# Reading a minibinder interface, mutation by mutation

The target is an EF-hand domain-containing protein from Lysinibacillus.

Target sequence: MRLTKGISGFDSDHLIEQDMRSFQSMVYHLVTSEQRAKALQFINQPHFVYMQAVIQLEDERLTILHHRLMPYIAFAKFDEDRSRFLTKDHLHKYFPMRKCLTADTLNTLLTRDKELHSLSEVEWKYISHFDSKTLGDVIFNYWD

Starting minibinder: MRKKLTPEEKERYDATTDQILENEKDDLEGLREIAQSFEKAADELKAQGEENSPDYLFFDFAAEQLEIYLDNQ

A model of the two together, with the target as the first chain:
């Protein structure tokens, strides 16, 4: 997967903001359609390059991430000791016209070949500063 | 035009609509945008001949309930 300039939220003036209300609607549709599911919380903080939907799905708490500037969806689990990306293929149907990124894609190591990616020098500076390892570290960041 | 909801469907769709209103009650513009998104999704399903599907029934019901709430604000 090739990263586009501005995906981190820096140098992103050429990107068009994604419709976060449509994302919320998709999540509400998901929780109405799935067994023993409900929407617990939406987290929409300006310094995150993504919006979060925390849902309960049967006995599992799941976080759904929607990127603010790209039509990208991720599934994650956050608990007290760690966070990780998940693959939830059966939930992809709830996010039409979005790209649901798999855990394997998001955990792919970030190449240092700047020609492979279209990232700005500012973005590479932040990658180096935070020691970002994976595509997911860059796509779903909260670098102030 | 749509099928009458079963009691189980109505209870489930009411529960989700109540979650939406509880979560978004202080953001009327946000509620209006969510209602419009549901209406658009229902219209697309109707154009595909899916107006008796569970997805259509939810989108149509939820859009109507949110619009009723918004009209009383």
């Amino acid at each position: 997967m090739r990263l586009t300039k501005g995906i981190s939220g820096f140098d992103s003036d050429h990107l068009i903001e994604q419709d976060m209300r449509s994302f919320q609607s998709m999540v509400y549709h998901l929780v109405t359609s799935e067994q023993r599911a409900k929407a617990l919380q939406f987290i929409n903080q300006p310094h995150f390059v993504y919006m979060q939907a925390v849902i309960q799905l049967e006995d599992e708490r799941l976080t759904i991430l929607h990127h603010r500037l790209m039509p990208y969806i991720a599934f994650a689990k956050f608990d007290e000791d760690r966070s990780r990306f998940l693959t939830k293929d059966h939930l992809h149907k709830y996010f039409p016209m979005r790209k649901c990124l798999t855990a394997d894609t998001l955990n792919t190591l970030l190449t240092r070949d700047k020609e492979l990616h279209s990232l700005s020098e500012v973005e590479w500076k932040y990658i180096s500063h935070f020691d970002s390892k994976t595509l997911g570290d860059v796509i779903f960041n909260y670098w102030d | 035009m749509r099928k009458k909801l079963t009691p189980e469907e109505k209870e489930r769709y009411d529960a989700t609509t109540d979650q939406i209103l509880e979560n978004e009650k202080d953001d009327l513009e946000g509620l209006r945008e969510i209602a419009q998104s549901f209406e658009k999704a229902a219209d697309e399903l109707k154009a595909q001949g899916e107006e008796n599907s569970p997805d259509y029934l939810f989108f149509d019901f939820a859009a109507e309930q949110l619009e009723i709430y918004l009209d009383n604000q």

All structures and binding outcomes described here are computed, not measured.

## Opposite target R21 and H29

Q: Would the G30Q variant bind the target more weakly than the starting design, or more strongly?

A: More weakly, the prediction says, so the starting design stays. Binder G30, in helix 2, only grazes target R21. With glutamine there, the binder cannot be placed reliably on the target. The site may lack room for a side chain, though no new contacts are available to confirm this.

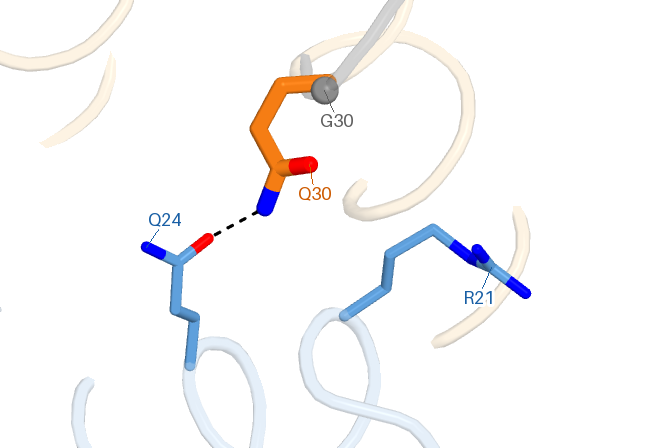
G30Q near target R21 and Q24, with the old residue in gray, the new side chain in orange and target residues in blue. In every panel, a dashed line is a polar contact in that particular model; a bond that most other predictions lack is treated as absent in the text.

Q: Does F58M improve recognition of the target?

A: No, predicted recognition worsens, and F58 is retained. This ring in binder helix 3 rests against target H29 and T32, whereas the methionine variant has no dependable bound arrangement. A flexible chain may be a poor substitute for a broad, rigid face.

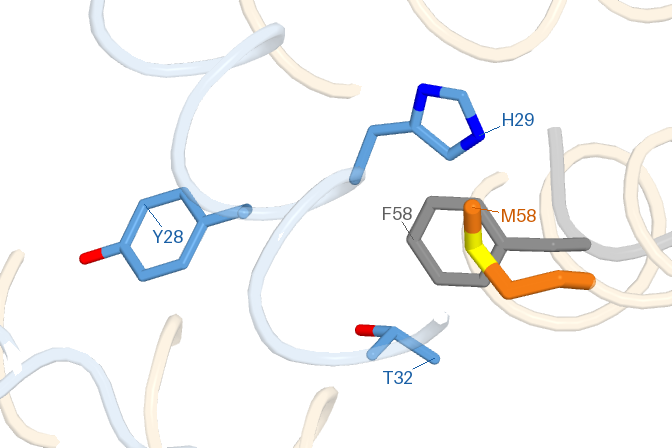
F58M with target Y28, H29 and T32.

## Around target Y28

Q: What does I20V do to binding?

A: It enhances predicted binding and is carried forward. Both isoleucine and valine, in binder helix 1, lie against target Y28, but with valine, binder F38 and F58 also reach that tyrosine. Trimming a methyl group plausibly lets the neighbouring rings settle closer.

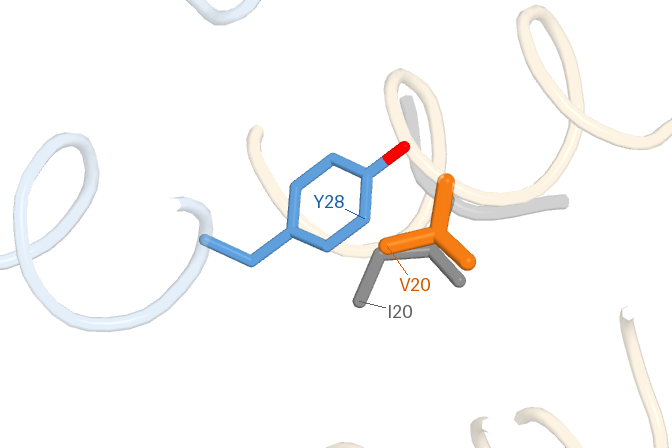
I20V beside target Y28.

Q: If you try N23D, what outcome would you anticipate?

A: An improvement is predicted, giving a new best design so far. In binder helix 1, N23 hydrogen-bonds to target Y28 and the backbone of target A39; aspartate keeps only the Y28 bond. Binder Q19 also loses contact with target K38, and binder E24 its hydrogen bond to target Q24. These losses do not explain the gain, but a charged carboxylate may be a better acceptor for the tyrosine hydroxyl.

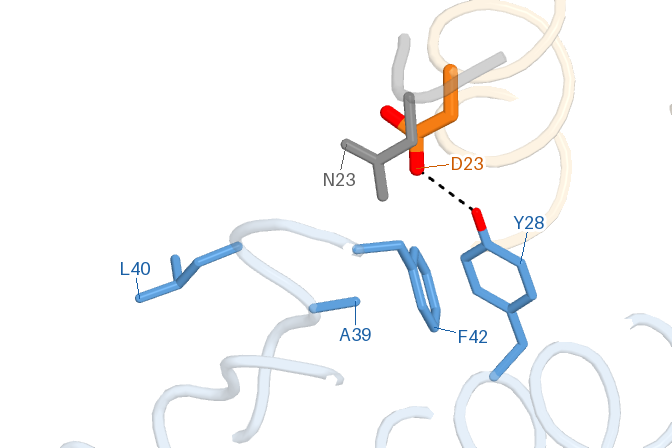
N23D with target Y28, A39, L40 and F42.

Q: Might the V20L variant be expected to bind more poorly?

A: Yes, much poorer binding is expected, so valine stays. Binder V20 nestles against target Y28, while leucine yields no trustworthy model of the complex. Since valine also outperforms isoleucine, the space seems to suit the smaller hydrophobic side chain, and leucine's branching farther from the backbone may add to the misfit.

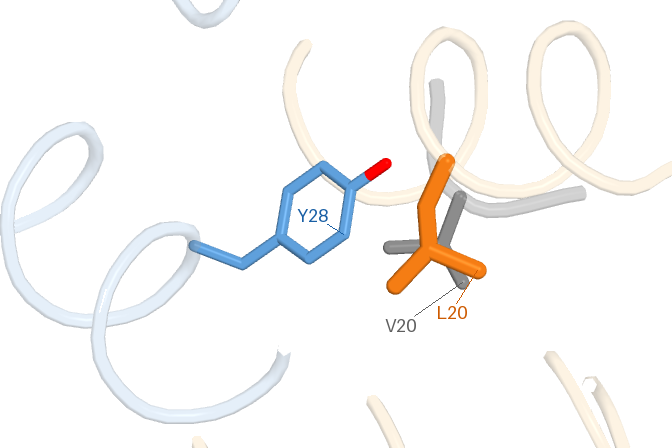
V20L beside target Y28.

Q: Is F58I an upgrade over the best design so far?

A: No, it is a large predicted downgrade and is dropped. Binder F58 covers target H29 and T32, but with isoleucine the binder's placement becomes uncertain. As methionine also fares worse, hydrophobicity alone appears insufficient: the ring's reach and flat shape probably matter.

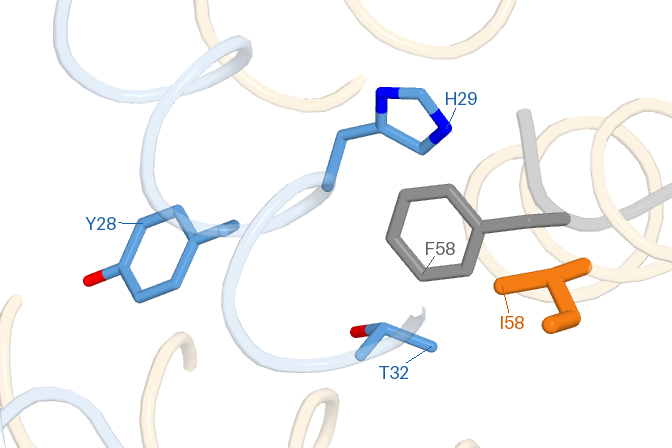
F58I with target Y28, H29 and T32.

## Along the target helix, from S22 to T32

Q: Would the S37Y variant bind more weakly than the best design so far, or more strongly?

A: Far more strongly, by prediction, and it is kept. Serine in binder helix 2 only brushes target R21, S22 and S25; tyrosine lies across S22, S25 and M26. Binder E24 also regains its hydrogen bond to target Q24.

There are costs. Binder E33 loses its salt bridge to target R21 and now sits near the like-charged target D19, while binder F38 and D55 stop pressing against target Y28 and H29, respectively. The surface buried by the new ring probably outweighs these changes.

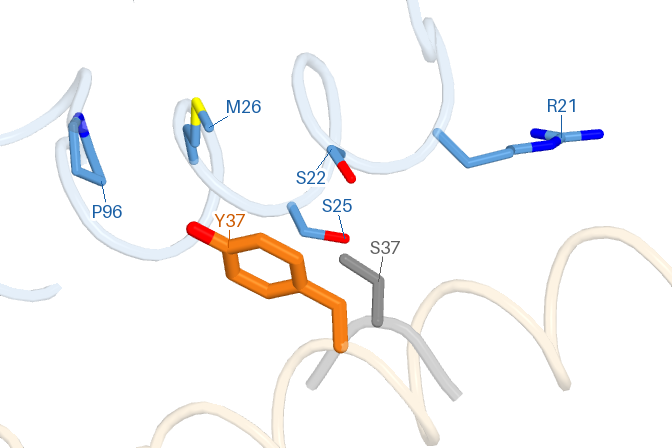
S37Y with target R21, S22, S25, M26 and P96.

Q: Does D55E confer better recognition of the target?

A: No, computed recognition worsens, so D55 remains. This aspartate in binder helix 3 hydrogen-bonds to target H29. Glutamate hardly meets the histidine, and binder Y13 loses contact with target T32. The charge is unchanged, so the extra methylene likely carries the acceptor out of position.

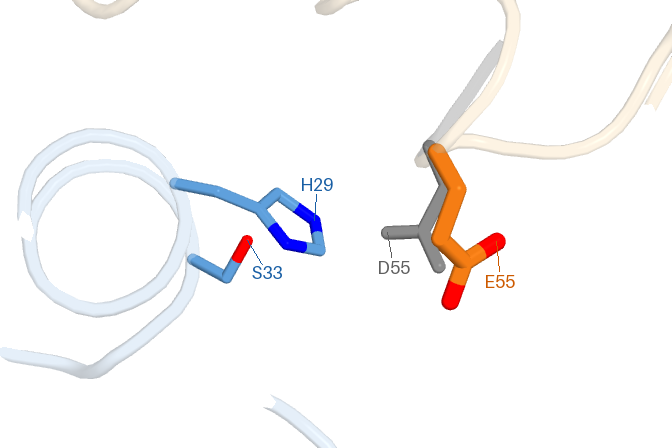
D55E near target H29 and S33.

Q: How does R12W affect binding?

A: It severely impairs predicted binding and is discarded. R12, in binder helix 1, hydrogen-bonds to the backbone of target T32. Tryptophan merely skims that residue, and binder Q19 no longer rests against target A39. Arginine's long, flexible chain can presumably deliver a donor where a rigid indole cannot.

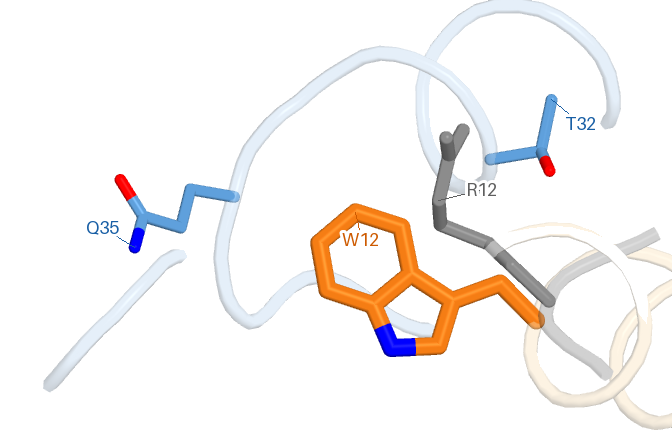
R12W near target T32 and Q35.

Q: What would you anticipate from T17V?

A: Essentially no change in predicted binding, so T17 stays. Neither residue at this position in binder helix 1 makes a lasting contact with the target, which probably explains why exchanging a hydroxyl for a methyl matters so little.

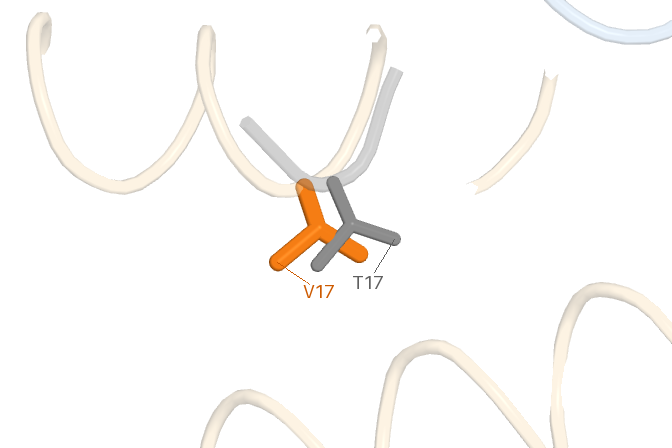
T17V, with no target residue close enough to be drawn.

## Beside target D19 and R21

Q: Might the E33R variant bind the target more poorly?

A: No, similar binding is expected, and the mutation is not adopted. E33, in binder helix 2, leans on target R21 with its negative charge near target D19. Arginine keeps the R21 contact and forms a salt bridge with D19, so the contacts alone would suggest a gain. Perhaps placing a positive charge beside R21 cancels the benefit.

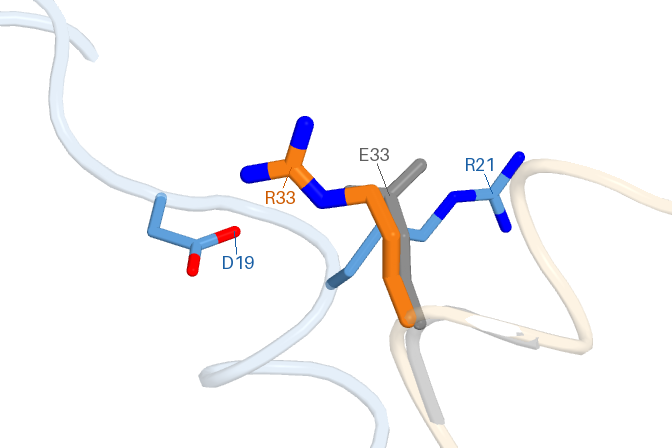
E33R with target D19 and R21.

Q: Is E33W an upgrade for binding?

A: No, it is a steep predicted downgrade, leaving E33 in place. Tryptophan still lies against target R21 and removes the like-charge pairing with target D19, but binder Y13 loses contact with target T32. Because glutamate and arginine perform alike, shape may matter more than the sign of the charge, with the bulky ring perhaps shifting the binder.

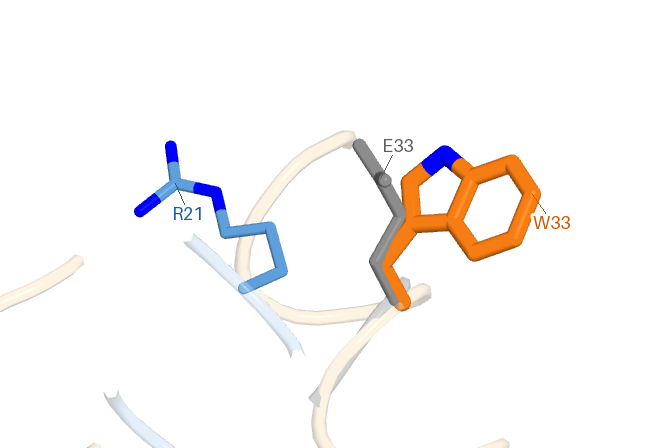
E33W beside target R21.

## Facing target S25, Y28 and H29

Q: Would the D55S variant be a weaker binder than the best design so far, or a stronger one?

A: Probably neither; the predictions are roughly equal, and D55 stays. Serine preserves the hydrogen bond to target H29 and also fits against that residue. Together with D55E, this step suggests that binder position 55 needs a short hydrogen-bonding group more than a negative charge.

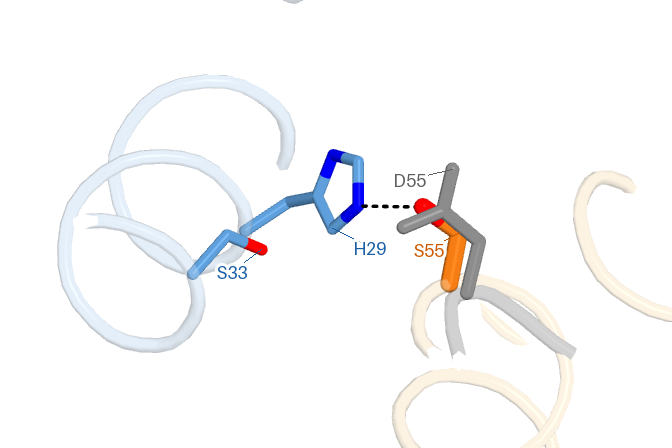
D55S near target H29 and S33.

Q: Does D23S improve recognition of the target?

A: No, modelled recognition worsens greatly, so aspartate is retained. Binder D23 hydrogen-bonds to target Y28, which serine scarcely reaches. Asparagine and aspartate both make that bond, so their extra length is probably what this position requires.

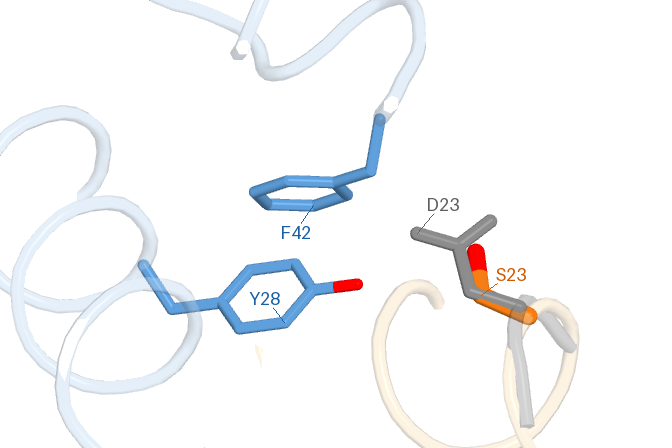
D23S with target Y28 and F42.

Q: What does F59L do to binding?

A: It sharply impairs predicted binding and is set aside. Both phenylalanine and leucine, in binder helix 3, sit against target H29, and binder D55 even gains close contact with that histidine. The contacts do not explain the drop, though an aromatic ring may engage histidine in a way leucine cannot.

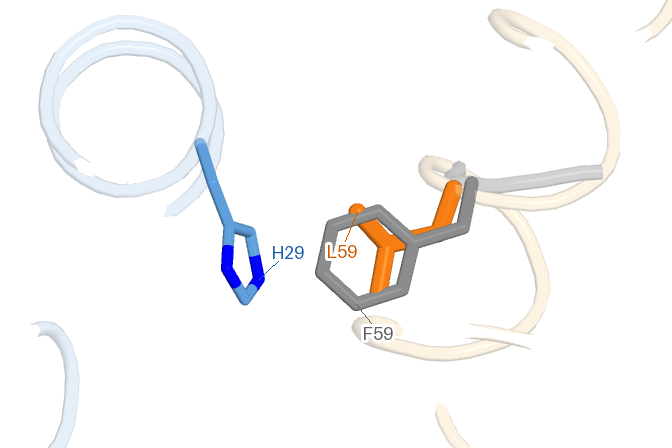
F59L beside target H29.

Q: If you try F38M, what outcome would you expect?

A: A decline is predicted, and F38 stays. Either side chain, in binder helix 2, meets target S25, so no lost contact accounts for the result. The rigid ring may fill the space better or help brace the binder's helices.

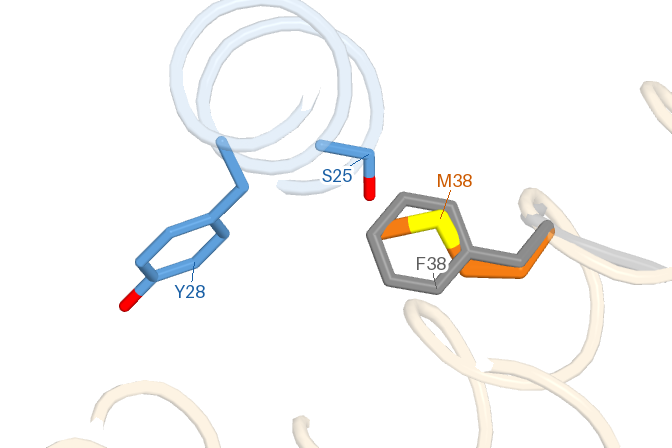
F38M with target S25 and Y28.

## The whole interface

The best design overall carries I20V+N23D+S37Y and is predicted to bind far better than the start, with a confidently modelled interface.

Final sequence: MRKKLTPEEKERYDATTDQVLEDEKDDLEGLREIAQYFEKAADELKAQGEENSPDYLFFDFAAEQLEIYLDNQ

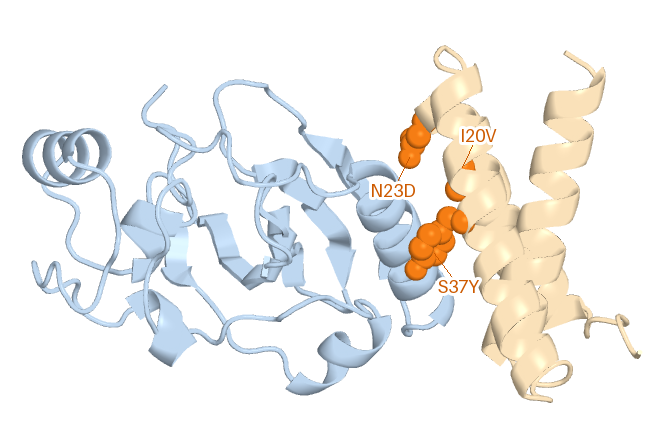
The final complex, with the target in pale blue, the binder in pale orange and the side chains of I20V+N23D+S37Y as orange spheres.

The predictions favor a binder that follows the target helix from R21 to T32. At target Y28, they prefer a compact valine at binder position 20 and a hydrogen-bonding aspartate at 23. They favor aromatic rings along the same helix: binder Y37 over target S22, S25 and M26, binder F38 at target S25, and binder F58 and F59 at target H29.

Around these, they favor binder R12 bonding to the backbone of target T32, a short polar residue at binder position 55, and a flexible charged one at 33. Binder Y13, T16 and Q19 also contact the target, and E24 and D27 form salt bridges with target R21, but no step tests them.

By the same predictions, the changes to avoid are glutamine at binder position 30, extra bulk at 20, tryptophan at 12 or 33, a shorter side chain at 23, a longer one at 55, and nonaromatic replacements for the interface phenylalanines.